The target is an AraC-type arabinose-binding/dimerisation domain from a protein of a Nitrospinota bacterium.

Its sequence is: MITFIDTGACEWKTLGEGLGEAAEVVNRSLCGAKQIRASLRWLGAGERFEAEPLSGGHQLIYVMEGSGTVVLGEKEYEVGPGAGLYLGPGEGEALRGPDGSGGPLKAFHLIGEPQ

The site is built mostly from β-strands and their connecting loops, with many nonpolar side chains on offer. We start with a 91-residue minibinder that lays two helices across this surface and brings a short strand alongside one of the target's own.

The starting sequence is: NKEENLIELLYILMDFIDVQIDDEDDDDEEYSEIILAIMALIVPLVKLLQKEFGNTSDEIKKVARKARKIMKKLSKRFRFRYPRFFFIIAK

Backbone model:
């Protein structure tokens, strides 16, 4: 199996205290995408990412590596590689990195917006 | 309306994939984990759409046809990982 990860070619940015790191890997500048922005996100232990609601946009979060927890309303869901979720307009959620010895959570976060 | 929203997202994703992948030539090993991740999301999203809203809508049938073309390309070149996709809504 050939695995190609473009994280070494992308600029990683800290998103704030306890909010992990992200690298934008799809946008208009990098590949001409007009309606899609996508980032790789890394969450270590105790770190979290909040997908803020978008009024007109769609969001997908897809767990690529590691494990973590999705917080949606009153419920928490344990997620690992292959788990995904869809957030429509006005919907948001929180994603937390692992609590224990698991490796950091690596997630693919995609935003799609109509033109 | 959640059906229209999912369909809209699926068209956005498939349009992006069409720009990135040529129909005639697919021996390019430069497909990143990013492109594979996007392709891998399309099939579960179509299945979710069909399970939630049925398979009788003309628009859902059209989306499913487009997704099958992408699925064939994915199956031919790579071992296709079929993630367990679950649909989560805030509220």
């Amino acid at each position: 199996m050939i695995t190609f990860i473009d994280t070494g070619a992308c600029e990683w940015k800290t998103l704030g205290e306890g909010l992990g790191e992200a690298a934008e890997v799809v946008n208009r500048s990098l590949c001409g995408a007009k309606q899609i922005r996508a980032s790789l996100r890394w969450l270590g232990a105790g770190e979290r990412f909040e997908a803020e609601p978008l009024s007109g946009g769609h969001q997908l979060i897809y767990v690529m590596e590691g494990s973590g927890t999705v917080v949606l309303g009153e419920k928490e869901y344990e997620v690992g590689p292959g788990a995904g979720l869809y957030l429509g307009p006005g919907e948001g959620e929180a994603l937390r990195g692992p609590d224990g010895s698991g490796g950091p959570l690596k997630a693919f976060h995609l935003i799609g917006e109509p033109q | 309306n959640k059906e229209e929203n999912l369909i809209e997202l699926l068209y956005i994703l498939m349009d992006f994939i069409d720009v990135q992948i040529d129909d005639e030539d697919d021996d390019d090993e430069e497909y990143s984990e990013i492109i594979l991740a996007i392709m891998a999301l399309i099939v579960p999203l179509v299945k979710l759409l069909q399970k939630e809203f049925g398979n009788t809508s003309d628009e859902i049938k059209k989306v499913a046809r487009k997704a099958r073309k992408i699925m064939k390309k994915l199956s031919k070149r790579f071992r296709f990982r079929y993630p367990r996709f679950f649909f989560i809504i805030a509220k």

On the target, keep in mind Leu60, Tyr62, Phe108 and Leu110, which lie under the helices, His58 to one side, and the strand running through Gly84, Leu85 and Tyr86. Every structure and outcome here comes from a predictive model, so real binding may differ. Each design is made from the best one so far, the current lead, and compared with it.

## Design 1: Position 85

We begin by changing phenylalanine 85 to asparagine, and predicted affinity stays about the same. In the loop before the binder's strand, Phe85 only grazes the target's Gly82 and Gly84. The smaller, polar asparagine rests against Gly82. The ring seems to contribute little here, and we keep the starting design.

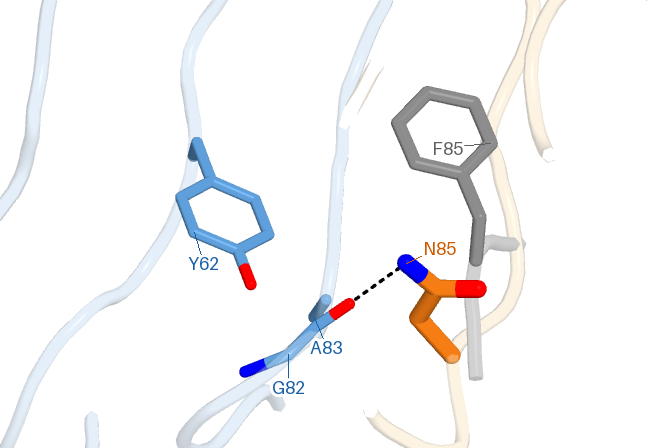
Phenylalanine 85 to asparagine near the target's Tyr62, Gly82 and Ala83, with the old side chain gray, the new one orange and target residues blue. Throughout, dashed lines are the polar contacts of just the one model drawn; a bond that most other predictions lack is treated as absent in the text.

## Design 2: Position 45

Leucine 45 to valine ranks about level with the current lead. This residue, in the binder's second helix, packs against the target's Leu60, and valine does too. A shorter nonpolar side chain apparently serves just as well, so the lead is unchanged.

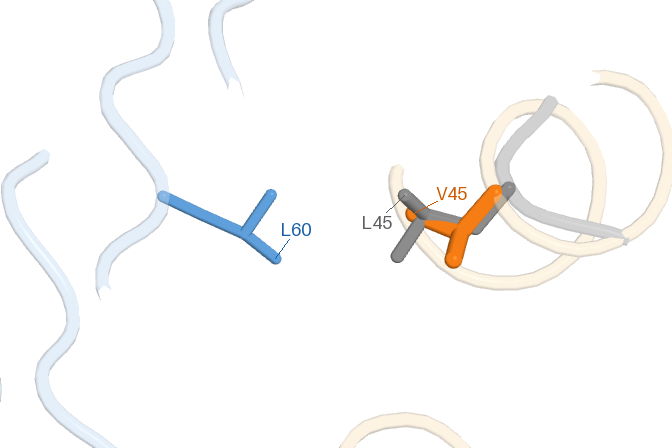
Leucine 45 to valine, beside the target's Leu60.

## Design 3: Position 34

Isoleucine 34 to valine is expected to enhance affinity. Early in the second helix, Ile34 sits against the target's Val25, Leu40 and Phe108. Valine keeps Val25 and Phe108 and trades Leu40 for Val26. Next door, the binder's Glu33 gains a hydrogen bond to the target's Thr7, although the distant salt bridge from binder Lys2 to target Glu91 is lost. Removing one carbon may let this end of the helix settle more comfortably into the nonpolar patch. This becomes the current lead.

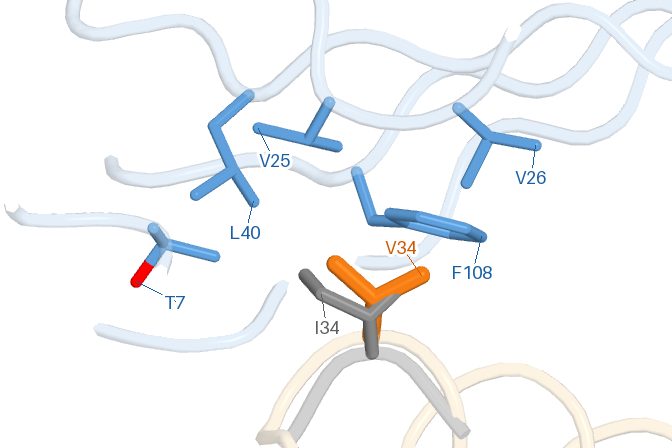
Isoleucine 34 to valine, with the target's Thr7, Val25, Val26, Leu40 and Phe108.

## Design 4: Positions 20 and 87

Now we pair glutamine 20 to leucine with phenylalanine 87 to leucine, and predicted affinity falls. Position 20, in the first helix, has only glancing contacts either way. Phe87, in the binder's strand, packs on the target's Ala83 and forms a backbone hydrogen bond with Gly84, whereas leucine merely brushes that strand. Looser strand pairing is a plausible cause, though this design cannot separate the two mutations. Neither is kept.

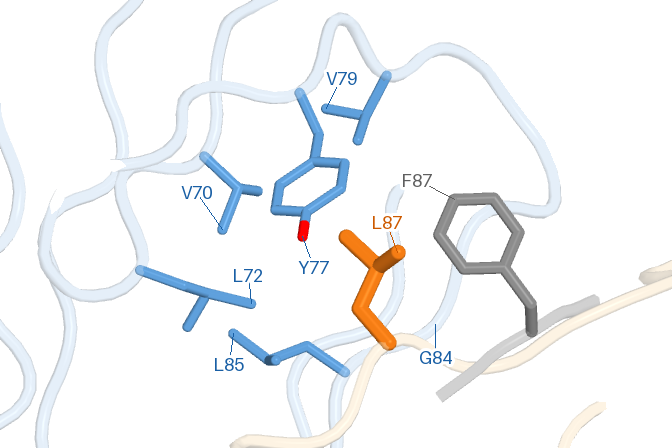
Phenylalanine 87 to leucine, with target residues including Val79, Gly84 and Leu85.

## Design 5: Positions 19 and 45

With valine 19 to aspartate and leucine 45 to methionine, the ranking hardly moves. Val19, in the first helix, just reaches the target's Met1, and aspartate makes no lasting contact. Methionine takes over the packing on the target's Leu60, so position 45 has now accepted three nonpolar shapes. Elsewhere the binder gains polar contacts and loses some packing. The current lead stands.

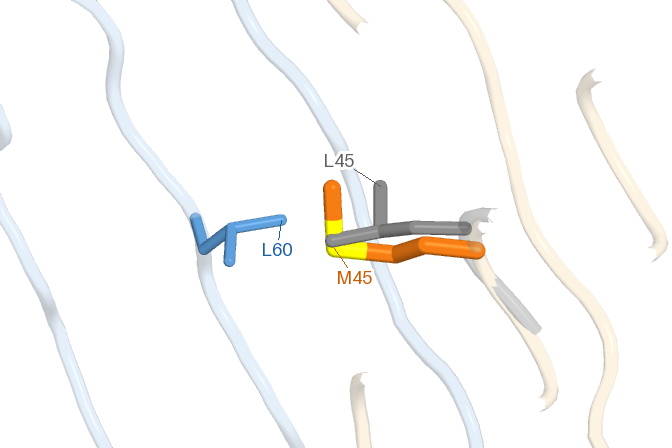
Leucine 45 to methionine, next to the target's Leu60.

## Design 6: Position 8

Glutamate 8 to phenylalanine is expected to give a far weaker binder. From the first helix, Glu8 hydrogen-bonds to the target's His58 and packs against both His58 and Pro114. Phenylalanine is bulkier and cannot make that bond, either of which could matter. The model no longer places the binder with confidence, so we have no new contacts to interpret. Glutamate stays.

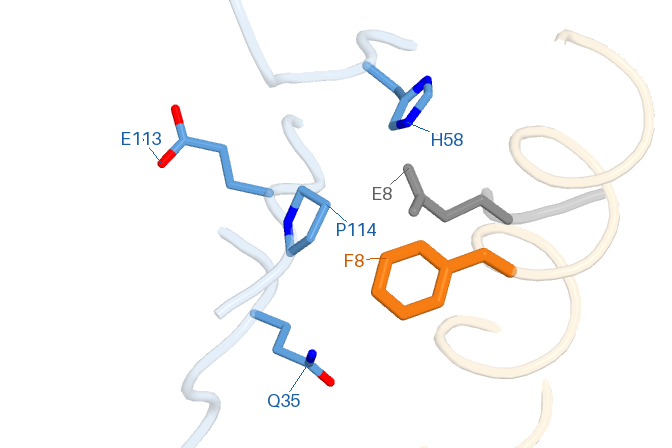
Glutamate 8 to phenylalanine, among the target's Gln35, His58, Glu113 and Pro114.

## Design 7: Positions 29 and 87

This design combines glutamate 29 to alanine with phenylalanine 87 to valine, and it ranks worse. Glu29, in the loop between the first two helices, gives up only a faint contact with the target's Ile2. Valine 87 loses the packing on the target's Ala83 and the backbone bond to Gly84. Valine generally suits strands, so I suspect the missing ring, but again two things have changed. We discard both.

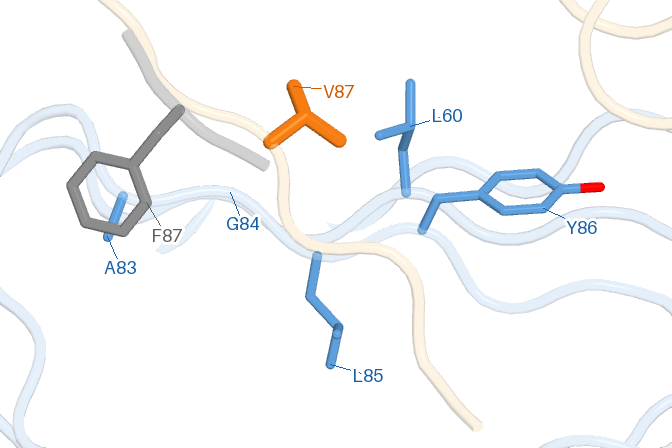
Phenylalanine 87 to valine, with the target's Leu60, Ala83, Gly84, Leu85 and Tyr86.

## Design 8: Position 86

Phenylalanine 86 to histidine leaves predicted affinity essentially unchanged. In the current lead, this strand residue packs on the target's Tyr62 and Gly82. Histidine packs on Ala83 instead and makes backbone hydrogen bonds with Gly82 and Gly84, while the binder's Glu33 loses hold of the target's Thr7. A more polar ring seems acceptable, but with nothing gained overall, we keep phenylalanine.

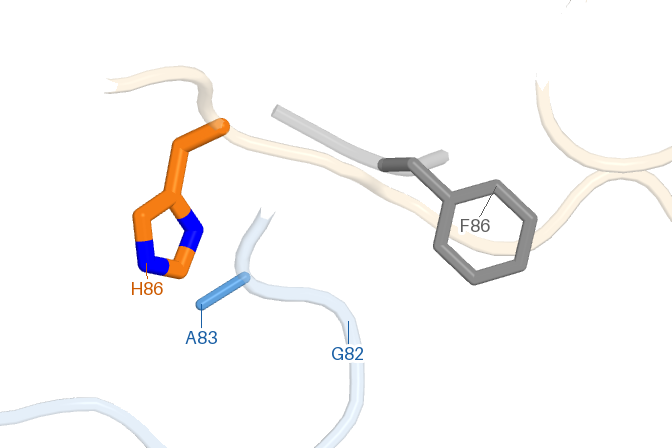
Phenylalanine 86 to histidine, by the target's Gly82 and Ala83.

## Design 9: Positions 8, 22 and 88

Here we have glutamate 8 to glutamine, aspartate 22 to leucine and isoleucine 88 to leucine. Together they are expected to reduce affinity. Glutamine preserves the contacts with the target's His58 and Pro114, and loop residue 22 loses a marginal touch on Ile2. In the strand, Ile88 packs on the target's Gly84, Leu85 and Tyr86; leucine packs on Val70 and Tyr77 and adds backbone bonds to Gly84 and Tyr86.

Those local contacts don't explain the drop. The second helix does lose contact with the target's Thr7 and some packing on Phe108, but we can't assign that to one mutation. All three are dropped.

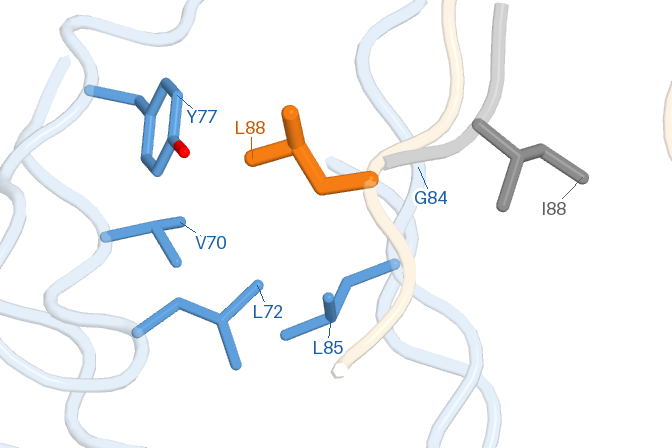
Isoleucine 88 to leucine, with the target's Val70, Leu72, Tyr77, Gly84 and Leu85.

## Design 10: Positions 19, 44 and 90

Predicted affinity rises when we combine valine 19 to aspartate, proline 44 to glutamine and alanine 90 to arginine. Asp19 has no steady contact with the target, and neither does position 44, before or after. Still, proline disrupts helical hydrogen bonding, so replacing it may steady the second helix.

Near the binder's C-terminus, Ala90 packs on the target's Tyr86, while the longer arginine reaches Leu72 and Glu91, where a positive charge should be welcome. The binder's Lys2 also recovers its salt bridge with Glu91. The credit belongs to the set, and all three go into the new lead.

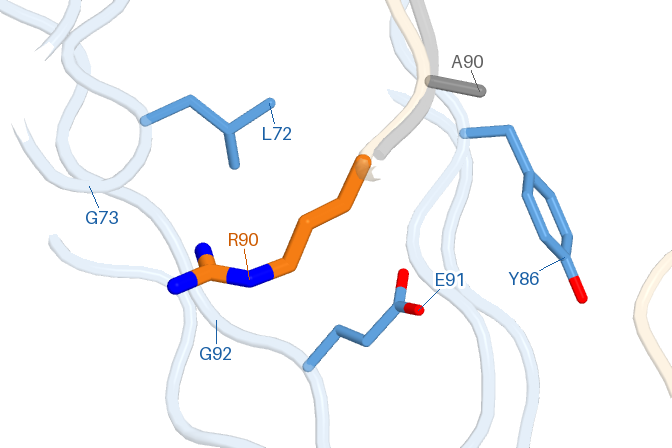
Alanine 90 to arginine, with target residues including Leu72, Tyr86 and Glu91.

## Design 11: Positions 5 and 31

Asparagine 5 to glutamine, together with tyrosine 31 to aspartate, is expected to make a stronger binder. In the first helix, Asn5 packs on the target's His58; glutamine, one carbon longer, reaches Pro89 as well. In the loop, Asp31 gives up the tyrosine's contact with the target's Ile2, though an acidic residue just ahead of a helix can stabilize it.

Farther away, binder Ala40 now packs on target Tyr62, Gln44 hydrogen-bonds to the backbone of target Gly82, and Phe86 meets target Val79. This suggests a better seating overall, for which either mutation could be responsible. We carry both forward.

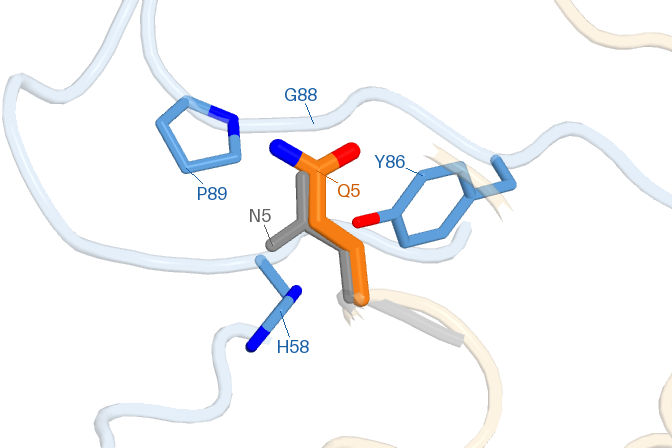
Asparagine 5 to glutamine, with the target's His58, Tyr86, Gly88 and Pro89.

## Design 12: Position 87

On its own, phenylalanine 87 to leucine is expected to hurt. In the current lead, the ring spans the target's Leu60, Gly84, Leu85 and Tyr86. Leucine keeps Gly84 and Leu85 but loses the other two. This time the mutation is isolated, and it agrees with designs 4 and 7: the position seems to need the reach and broad face of the ring. Phenylalanine remains.

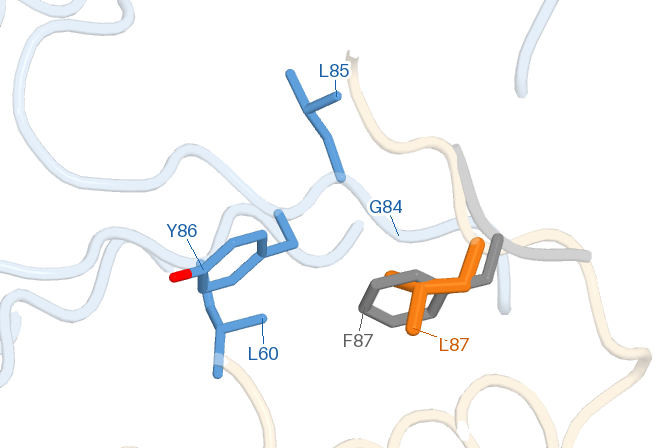
Phenylalanine 87 to leucine, against the target's Leu60, Gly84, Leu85 and Tyr86.

## Design 13: Positions 33 and 37

Glutamate 33 to aspartate plus alanine 37 to proline ranks far worse. Both lie in the second helix. Glu33 hydrogen-bonds to the target's Thr7, packs on Met64 and forms a salt bridge with Lys106. The shorter aspartate holds Thr7 but loses the others, and its negative charge sits near the target's Asp6.

Ala37 fits against the target's Tyr62 and Phe108, whereas proline scarcely reaches Phe108 and may distort the helix. Charge repulsion and a disturbed backbone are both credible causes, and we keep neither mutation.

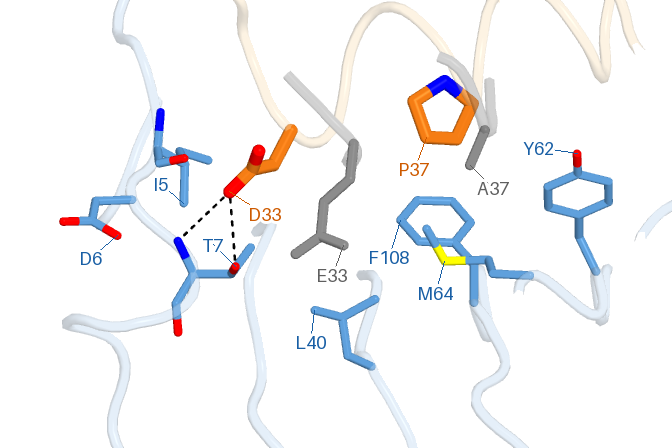
Glutamate 33 to aspartate and alanine 37 to proline, with target residues including Asp6, Thr7, Tyr62, Met64 and Phe108.

## Design 14: Position 5

With glutamine 5 to leucine, predicted affinity falls sharply. Leucine still packs on the target's His58 and Pro89, so the local contacts tell us little. However, the binder shifts on the target, and its Ala40, Gln44 and Phe86 lose the contacts they gained in design 11. Perhaps an amide, as in asparagine or glutamine, suits this spot better than a branched hydrocarbon. We stay with glutamine.

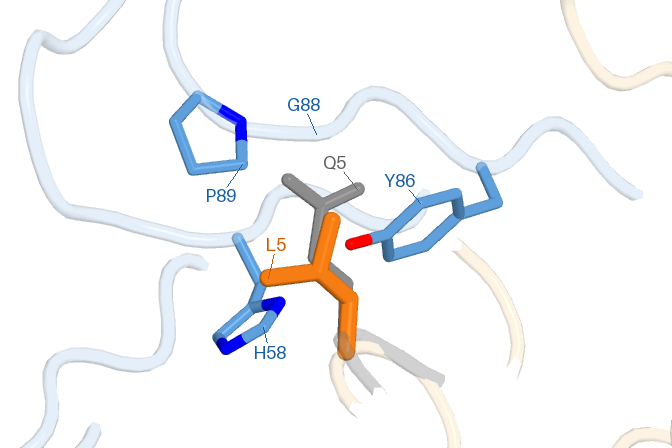
Glutamine 5 to leucine, with the target's His58, Tyr86, Gly88 and Pro89.

## Design 15: Positions 20, 29 and 40

Next come glutamine 20 to leucine, glutamate 29 to lysine and alanine 40 to asparagine, which are expected to reduce affinity. Leucine swaps the glutamine's hydrogen bond to the backbone of target Cys31 for packing on Ile2. Loop residue 29 has no steady partner in either form.

In the second helix, Asn40 hydrogen-bonds to the target's Tyr62, where alanine simply packed, but binder Gln44 loses its bond and the strand loses some packing. The new hydrogen bond may not repay those losses. The current lead holds.

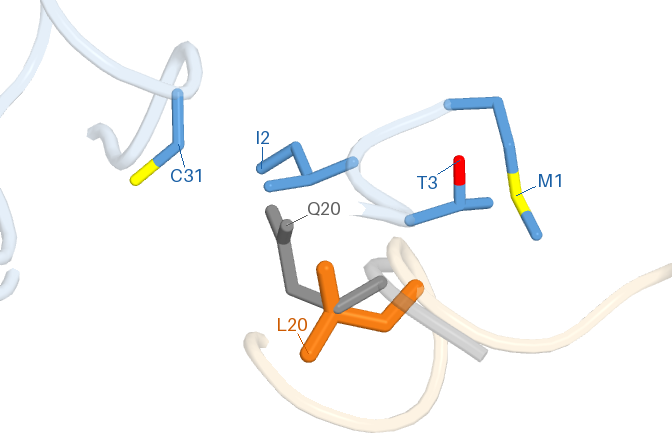
Glutamine 20 to leucine, near the target's Met1, Ile2, Thr3 and Cys31.

## Design 16: Positions 19 and 86

Aspartate 19 to alanine with phenylalanine 86 to lysine is expected to give a much weaker binder. Position 19 loses only a fleeting contact with the target's Met1. Lysine keeps the backbone bond to the target's Gly84 but loses the ring's packing on Val79 and Ala83. Since histidine was tolerated in an earlier lead, a ring may be what matters, though the mutation at 19 could contribute. Both are set aside.

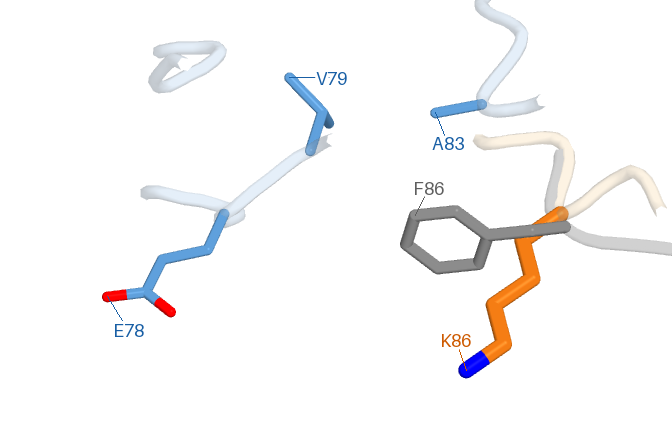
Phenylalanine 86 to lysine, with the target's Glu78, Val79 and Ala83.

## Design 17: Positions 3, 6 and 59

The combination of glutamate 3 to leucine, leucine 6 to isoleucine and glutamate 59 to lysine ranks worse. Position 3 in the first helix and position 59 in the third have no steady target contact, and residue 6 packs on the target's Tyr86 either way. The contacts offer no explanation; altered charge or helix stability are possibilities. The lead is unchanged.

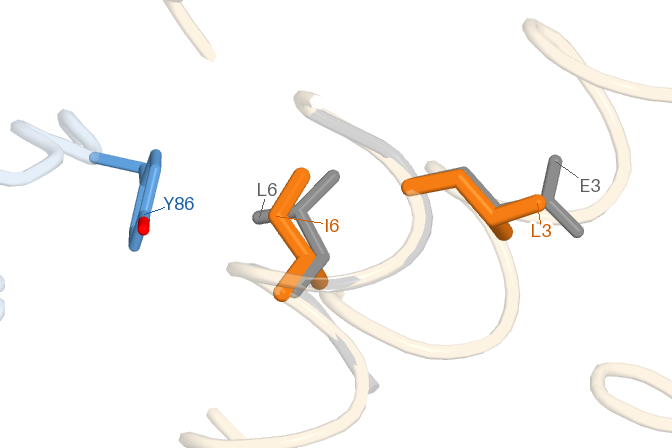
Leucine 6 to isoleucine and glutamate 3 to leucine, shown with the target's Tyr86.

## Design 18: Position 12

Isoleucine 12 to valine is expected to hurt. In the first helix, Ile12 packs on the target's Gln35 and Gly112; valine keeps Gln35 but trades Gly112 for Pro114. The binder also loses contacts at Ala40, Gln44 and Phe87. The same substitution was favorable at position 34, but here the extra carbon seems to help seat the helix. We retain isoleucine.

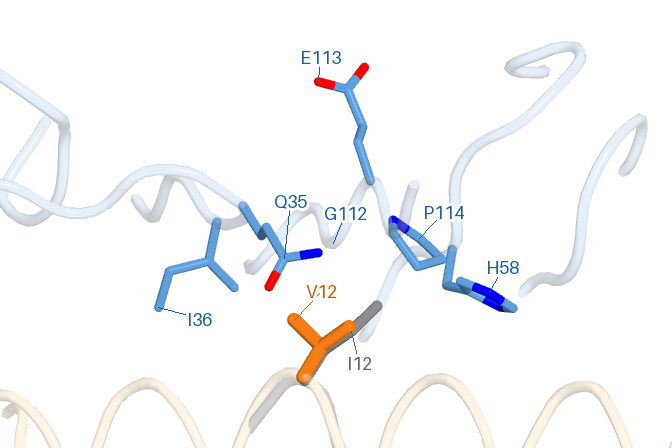
Isoleucine 12 to valine, with target residues including Gln35, Gly112 and Pro114.

## What this target asks of a binder

The best overall is design 11, which ranks far better than the start and has a confidently predicted interface. It carries Gln5, Asp19, Asp31, Val34, Gln44 and Arg90.

Its sequence is: NKEEQLIELLYILMDFIDDQIDDEDDDDEEDSEVILAIMALIVQLVKLLQKEFGNTSDEIKKVARKARKIMKKLSKRFRFRYPRFFFIIRK

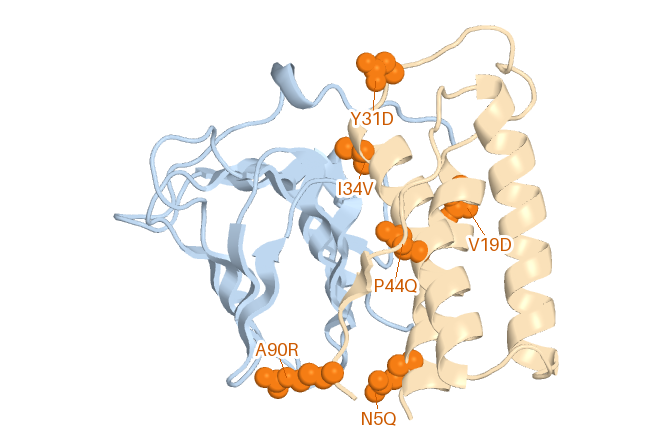
The final complex, with the target pale blue, the binder pale orange and side chains that differ from the start as orange spheres.

The predictions favor a nonpolar center over the target's Leu60, Tyr62, Phe108 and Leu110. The binder's Leu9, Leu13, Ile38 and Leu41 supply it, with Phe16 packing nearby, although none of these was varied. Around them, fit matters: isoleucine is preferred at 12 and valine at 34, while 45 accepts several nonpolar side chains. The lead also keeps small alanines at 37 and 40, against the target's Tyr62.

Along the target's Gly84 to Tyr86, the predictions favor a paired strand with phenylalanine at binder position 87 and probably a ring at 86. At the edges, the favored design uses longer polar side chains: Gln5 and Glu8 at the target's His58, Glu33 at Thr7 and Lys106, Gln44 at Gly82, and Lys2 and Arg90 at Glu91.

The clearest things to avoid, in these predictions, are leucine at 5, phenylalanine at 8, and smaller side chains at 12 and 87. From combined mutations, and so with less certainty, they also argue against leucine at 20, aspartate at 33, proline at 37 and lysine at 86.